Side-chain replacements in a minibinder against MAGI-2

The binder covers a surface of Membrane Associated Guanylate Kinase Inverted-2 (MAGI-2) formed by an exposed strand, a neighbouring helix and the loops around them. Nonpolar side chains lie between strand and helix, and several arginines line the rim. All structures and outcomes here come from computation, and no statement about binding rests on an experiment.

Target sequence: GSSGSSGYKELDVHLRRMESGFGFRILGGDEPGQPILIGAVIAMGSADRDGRLHPGDELVYVDGIPVAGKTHRYVIDLMHHAARNGQVNLTVRRKVLSGPSSG

Starting binder, 93 residues: QSVVLESEEAPNLSVEIVDDRERGEVTLTPFVREDGILDSQMIVLPREPGPYTVDLEFRQPPRYTLDVEITEDSVTVSLMRDGRELARVRLAQ

A model of the two together, with the target as the first chain:
Amino acid sequence: GSSGSSGYKELDVHLRRMESGFGFRILGGDEPGQPILIGAVIAMGSADRDGRLHPGDELVYVDGIPVAGKTHRYVIDLMHHAARNGQVNLTVRRKVLSGPSSG
Amino acid sequence: QSVVLESEEAPNLSVEIVDDRERGEVTLTPFVREDGILDSQMIVLPREPGPYTVDLEFRQPPRYTLDVEITEDSVTVSLMRDGRELARVRLAQ
């Protein structure tokens, strides 16, 4: 994915589904202003083995379909369809520090 | 086809269950609301006979387990807490 501004970057992550799924949790997306986030990466699952997803990443596309501003349910439905295909392409947005952090 | 497993004893938790016989898979999607935040995970089991136990590792207590019994003809999912069954659903044929 393209590099964002000094505050954010986007990453495109392709995951193949394992027998246990894609191996990450989804948070948020159920109140106005709540982004949809990667909540946890399940040890030894597909996302963990790939290594690119981090907890706290904001999910912005699932298989090219924008999910910003959509509900948690909307995202789960997209993931369900992706699971039937055996793979998913995710675009996530990640905050990057623009300089040394104090603290 | 999907079915939802819920219990009044766990009002912040629901589990969607899909028995996809054509793909040979059972999909479990627990949803929990913690501190106003919806949290979910999609879990996929092979549709092979036998018992399965899935620990639901949400951030806050109480902790729940799904006991899943898959047979050739059915899928039964039980929501468990501390060894006690709170709710059960069966998807047949």

In the starting model, the binder's fourth strand pairs with the target's strand, with backbone hydrogen bonds from binder Leu38 to target Gly28 and from binder Ser40 to target Ile26. The binder's third strand rests against the helix. Each variant is built on, and compared with, the best design so far, called the template. Replacements always refer to the binder.

Variant 1. Glu25Lys/Asp39Phe ranks far worse than the template. Binder Glu25 and Asp39 form salt bridges with target Arg17 and Arg25, respectively, and Asp39 also touches target Leu27. The variant cannot be placed reliably on the target, so its contacts are unknown. A lysine facing an arginine may be repelled, and a phenyl ring may crowd the paired strands, but the two effects cannot be separated.

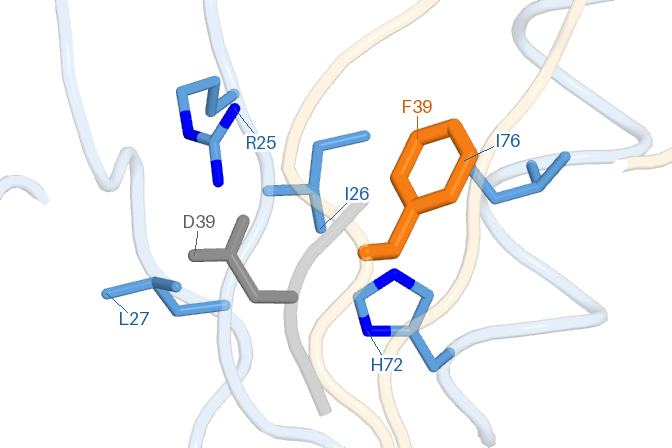
Asp39Phe laid onto the template's pose near target Arg25, Ile26 and Leu27, with the old side chain gray, the new one orange and target residues blue. These views use one predicted model apiece and draw its polar contacts as dashes; a bond that most other predictions lack is treated as absent in the text.

Variant 2. Asp39Glu/Met42Glu is predicted to bind worse, and its position on the target is uncertain. The first replacement lengthens the acid facing target Arg25. The second puts a charge where binder Met42, on the fourth strand, nestles among target Phe22, Met79, His80 and Ala83. Burying a carboxylate in that largely nonpolar pocket is the likelier cost, although this pair alone cannot show it.

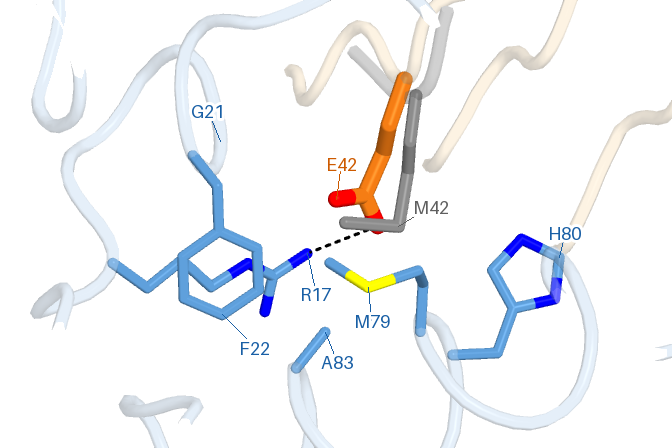
Met42Glu beside target Phe22, Met79, His80 and Ala83.

Variant 3. Arg23His leaves the ranking about the same. Binder Arg23, in a loop, lies against target Arg84 and hydrogen-bonds to its backbone, while sitting near the like charge of target Arg17. Histidine keeps the packing but has neither the bond nor the charge clash, which may offset each other. Binder Val44 also loses contact with target Gly21. The template stays.

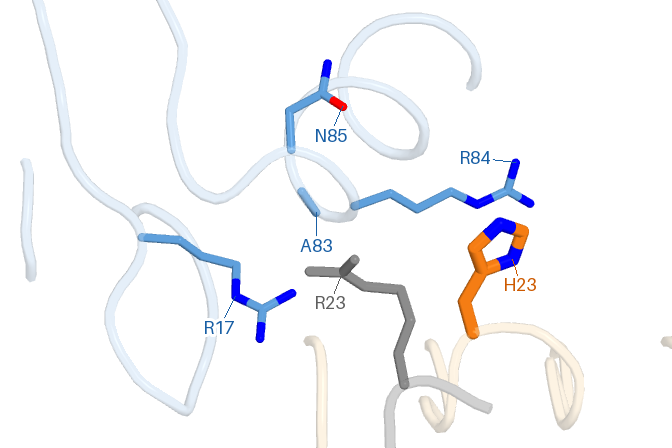
Arg23His with target Arg17, Ala83, Arg84 and Asn85.

Variant 4. Val32Ile/Gln60Glu scores level with the template and is not kept. Neither binder Val32, on the third strand, nor Gln60, in a loop, has a persistent target contact. The isoleucine only grazes target Arg25, and the glutamate finds no partner. Binder Val44 and Phe58 lose their contacts with target Gly21 and Arg25, respectively, at no evident net cost.

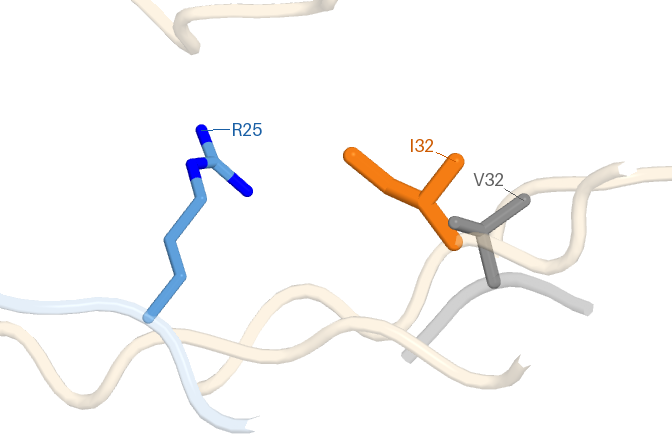
Val32Ile near target Arg25.

Variant 5. Gly36Ser/Met42Asp is expected to hurt greatly, and no dependable complex emerges. Binder Gly36, in the loop before the fourth strand, makes a backbone hydrogen bond to target Gln34. Glycine can adopt backbone angles that are costly for serine, while aspartate brings a short, charged side chain to the pocket that Met42 fills. Either could explain the result.

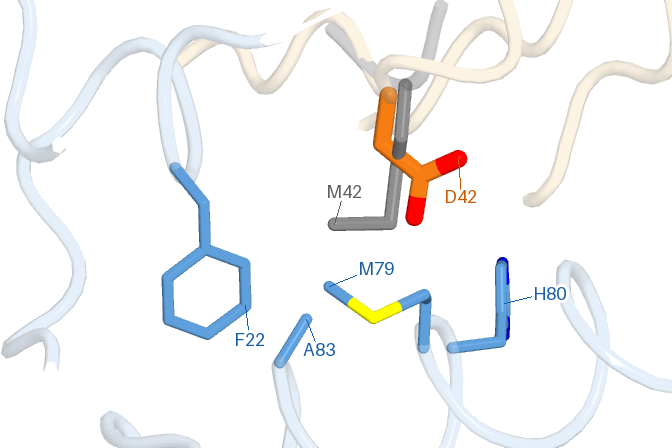
Met42Asp laid onto the template's pose, with target Phe22, Met79, His80 and Ala83.

Variant 6. Ile37Val makes no appreciable difference to the ranking. Binder Ile37, at the start of the fourth strand, packs against target Leu27, and valine does the same. Both are branched, nonpolar residues suited to a strand, so the extra carbon appears dispensable. Ile37 is retained.

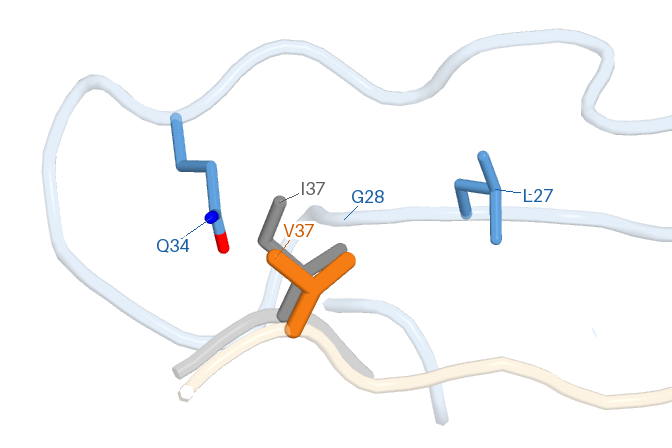
Ile37Val with target Leu27, Gly28 and Gln34.

Variant 7. Gly36Gln/Leu38Arg scores far below the template. Besides pairing with target Gly28, binder Leu38 sets its side chain against target Asp30 and His72. Arginine might seem a good partner for Asp30, but the variant has no trustworthy placement in which to check this. The long, charged side chain may fit poorly, or the loop may need its glycine.

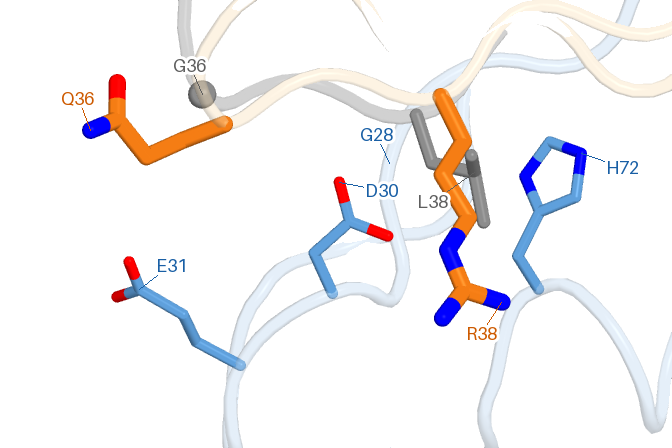
Gly36Gln/Leu38Arg near target Gly28, Asp30, Glu31 and His72.

Variant 8. With Gly36Thr/Ser40Val, predicted binding is far worse and the binding geometry is unresolved. Binder Ser40 lies in the middle of the paired strand, where it both touches and hydrogen-bonds to target His72. Valine is bulkier and has no hydroxyl to offer. However, Gly36 is replaced too, as in variants 5 and 7, so the loss cannot be assigned to the serine.

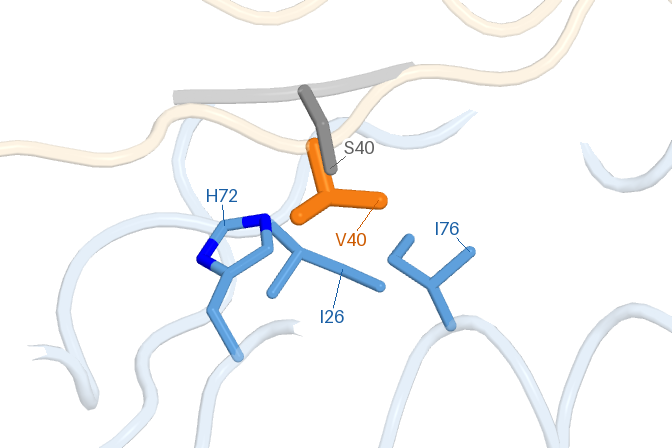
Ser40Val laid onto the template's pose, with target Ile26, His72 and Ile76.

Variant 9. Glu25Asp/Ile43Val ranks worse. On the binder's third strand, Asp25 preserves the salt bridge that Glu25 makes with target Arg17. On the fourth, Val43 only brushes target Ser20, as Ile43 does. The contacts do not explain the decline, though aspartate is generally less suited to strands than glutamate.

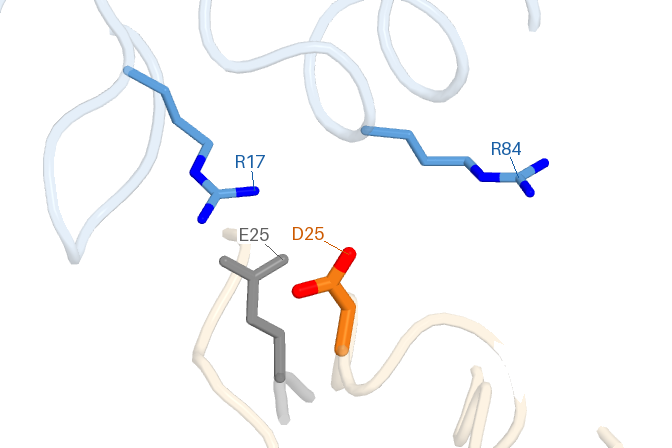
Glu25Asp with target Arg17 and Arg84.

Variant 10. Glu16Tyr is expected to hurt binding. Binder Glu16, on the second strand, forms a salt bridge with Arg73 of the target helix. Tyrosine instead lies against target Ile76 and His80 and hydrogen-bonds to Asp77, and binder Glu22 gains a salt bridge with target Arg84. Meanwhile, binder Phe31, Met42 and Val44 lose contact with target His72, Phe22 and Arg17, respectively. The ring may shift the binder enough that its new contacts fail to repay the losses.

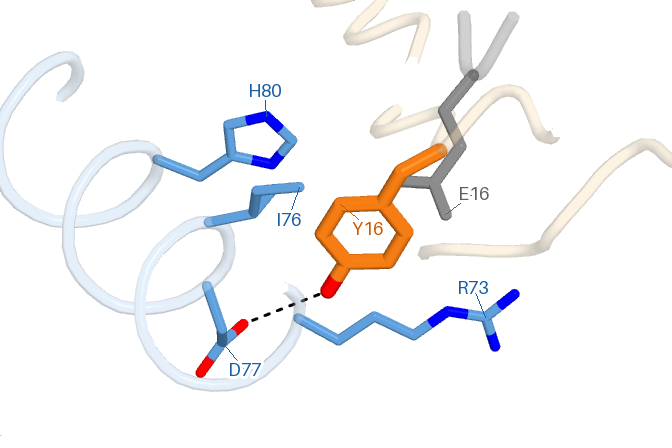
Glu16Tyr with target Arg73, Ile76, Asp77 and His80.

Variant 11. Asp39Glu ranks better and becomes the template. The aspartate's salt bridge to target Arg25 is no longer seen, and the glutamate packs against both Arg25 and Leu27. Its extra methylene and greater strand preference may suit this position, while the negative charge still complements the arginine. The result also points to Met42Glu as the harmful replacement in variant 2.

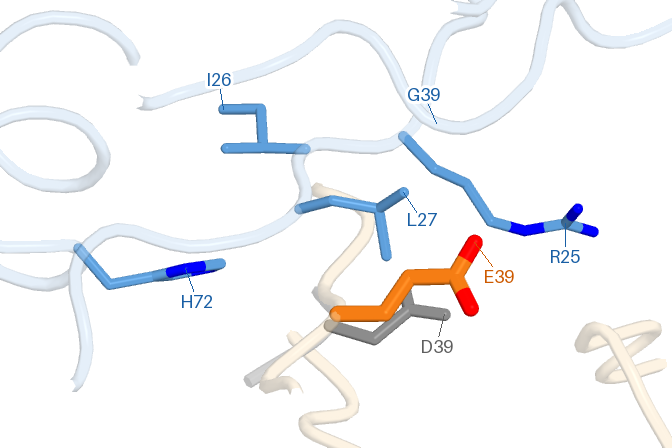
Asp39Glu with target Arg25, Ile26, Leu27, Gly39 and His72.

Variant 12. Arg23His/Thr29Val is predicted to bind better, and both replacements are carried forward. His23 still rests on target Arg84, without the backbone hydrogen bond or the like-charge encounter that Arg23 has with it in the template. On the third strand, Val29 keeps the threonine's contact with target Ile76 but gives up a hydrogen bond to His80. Binder Met42 also loses contact with target Phe22 and Ala83. Since Arg23His alone was neutral, a fully nonpolar neighbour for Ile76 is a plausible source of the gain, but Thr29Val is not tested alone.

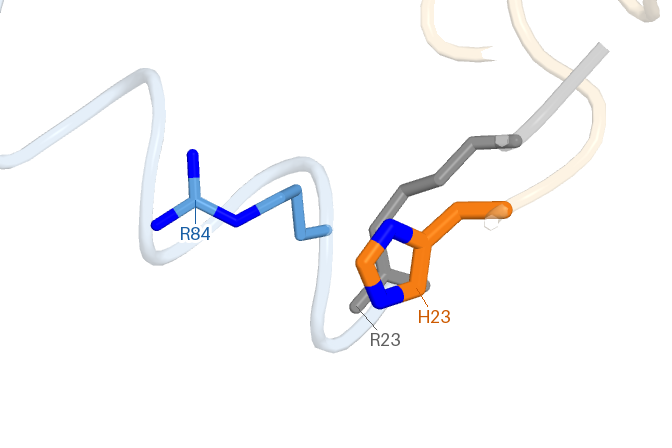
Arg23His beside target Arg84.

Variant 13. Leu38Glu ranks far worse. The glutamate maintains the backbone pairing with target Gly28 and the packing on Asp30 and His72, and it adds a backbone hydrogen bond to His72. It also brings a negative charge close to Asp30. Repulsion, together with the loss of leucine's nonpolar shape, probably outweighs the extra bond.

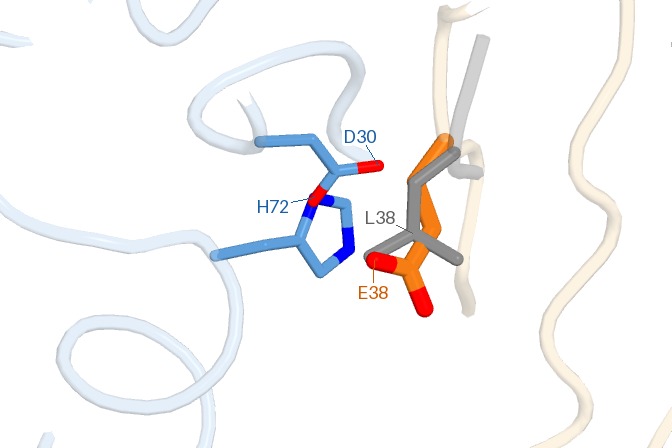
Leu38Glu with target Asp30 and His72.

Variant 14. Leu38Phe/Leu45Ile scores well below the template, a large drop. Phe38 has the same target partners as leucine, and position 45, further along the strand, makes only glancing contact with target Glu19 before and after. Binder Ile37 and Phe58, however, come away from target Leu27 and Arg25, respectively. The larger ring may loosen the neighbouring packing, although a contribution from Leu45Ile is not excluded.

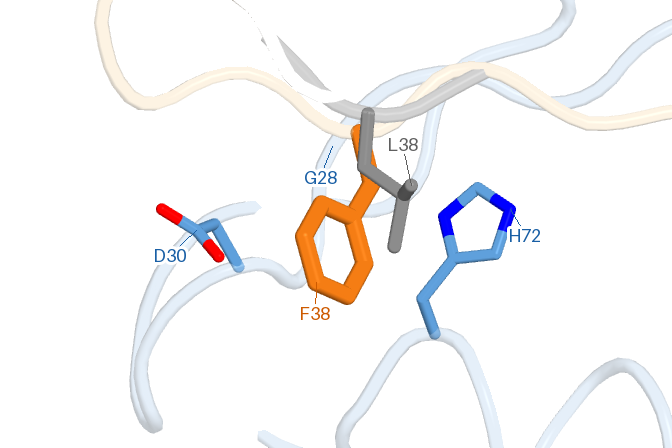
Leu38Phe with target Gly28, Asp30 and His72.

Variant 15. For Glu25Trp/Met42Val, predicted binding is worse. Trp25 trades the salt bridge with target Arg17 for packing against Arg17, Ala83 and Arg84. Val42 touches target Ile76 but no longer reaches Met79 and His80 as methionine does. An underfilled pocket is one possible cause, and an oversized residue at position 25 is another.

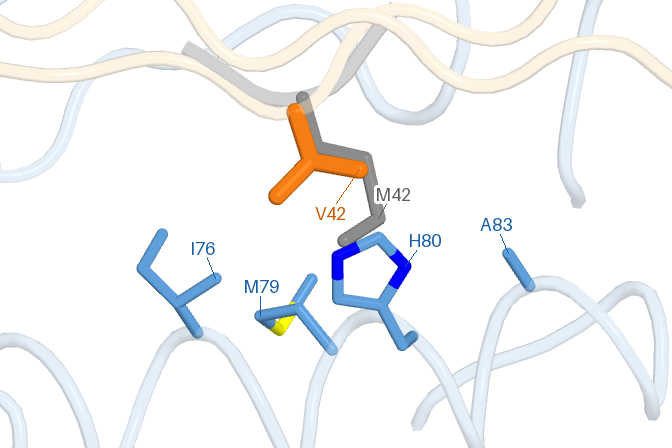
Met42Val with target Ile76, Met79, His80 and Ala83.

Variant 16. Leu38Tyr is expected to hurt severely. Tyrosine retains the backbone bond to target Gly28 and the contacts with Asp30 and His72, and binder Asp20 even gains a salt bridge with target Arg84. The contacts alone therefore do not account for the loss. Taken with the arginine, glutamate and phenylalanine variants, it suggests a site that favors leucine's size and aliphatic shape.

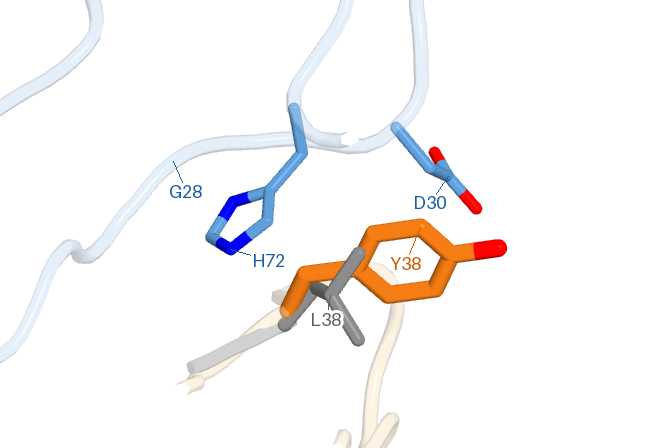
Leu38Tyr with target Gly28, Asp30 and His72.

Variant 17. Glu25Leu/Arg63Lys scores far above the template and replaces it. Leu25 gives up the salt bridge to target Arg17 and only lightly contacts Arg17, Ala83 and Arg84. Binder position 63, in a loop, has no lasting target contact as either residue. Elsewhere, binder Asp20 forms a salt bridge with target Arg84, though this also appears in variant 16 and cannot by itself ensure a gain. Leucine is the likelier contributor, perhaps as a modest nonpolar neighbour for Ala83 and the arginine stems, but neither replacement is isolated.

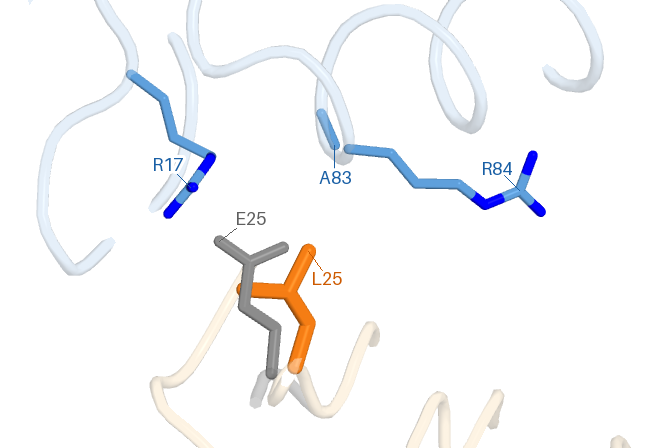
Glu25Leu with target Arg17, Ala83 and Arg84.

Variant 18. Ile37Leu ranks about level with the template and is not adopted. Leucine packs on target Leu27 just as isoleucine does. Together with variant 6, this suggests that the contact accepts aliphatic side chains with little regard to their branching.

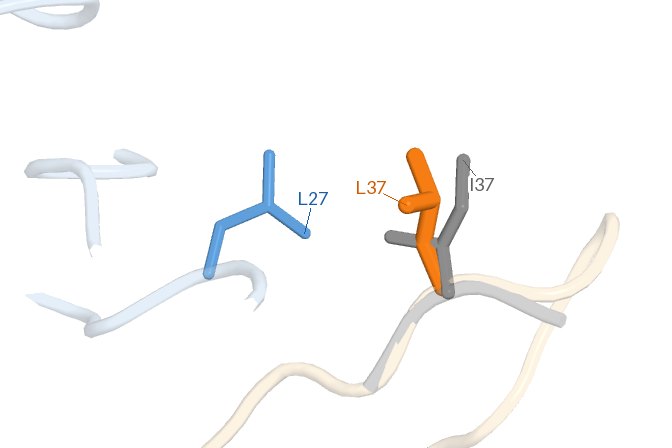
Ile37Leu beside target Leu27.

Variant 19. Tyr52Arg is predicted to bind far worse. Binder Tyr52, on the fifth strand, has no regular contact with the target, and the variant yields no reliable bound arrangement. No direct interface contact explains this. Exchanging an aromatic ring for a charged side chain may disturb the binder's own fold.

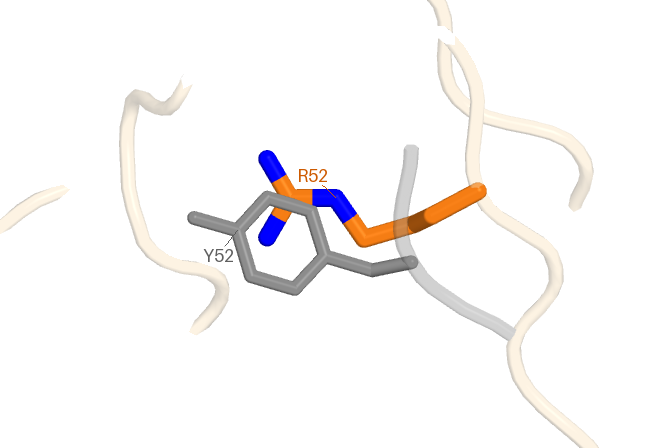
Tyr52Arg, with no target residue close enough to be drawn.

The best design overall is variant 17, which carries Arg23His/Glu25Leu/Thr29Val/Asp39Glu/Arg63Lys relative to the start. It ranks far better than the starting binder, and its interface is predicted with confidence.

Final sequence: QSVVLESEEAPNLSVEIVDDREHGLVTLVPFVREDGILESQMIVLPREPGPYTVDLEFRQPPKYTLDVEITEDSVTVSLMRDGRELARVRLAQ

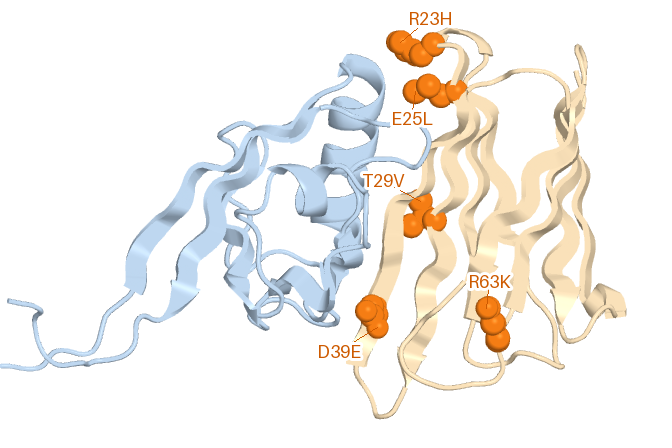
The whole final complex, with the target pale blue, the binder pale orange and side chains that differ from the start shown as orange spheres.

The predictions favor a binder that pairs its fourth strand with target Ile26 and Gly28. Along that strand, they favor leucine at position 38 against target Asp30 and His72, glutamate over aspartate at 39 across target Arg25 and Leu27, and a long nonpolar side chain such as methionine at 42 against target Met79 and His80. Position 37 accepts isoleucine, valine or leucine. Ser40, which hydrogen-bonds to target His72, and the loop residue Gly36 are best retained, although neither is replaced alone.

Against the helix, the favored design sets binder Val29 and Phe31 on target Ile76, with Glu16 and Asp20 forming salt bridges to target Arg73 and Arg84. It also has histidine at 23 and leucine at 25, each introduced with another replacement, and it does without the salt bridge to target Arg17. The predictions disfavor charged or aromatic residues at 38, acids at 42, tyrosine at 16 and arginine in place of Tyr52. Across these variants, a fitting side chain appears to matter more than an added contact.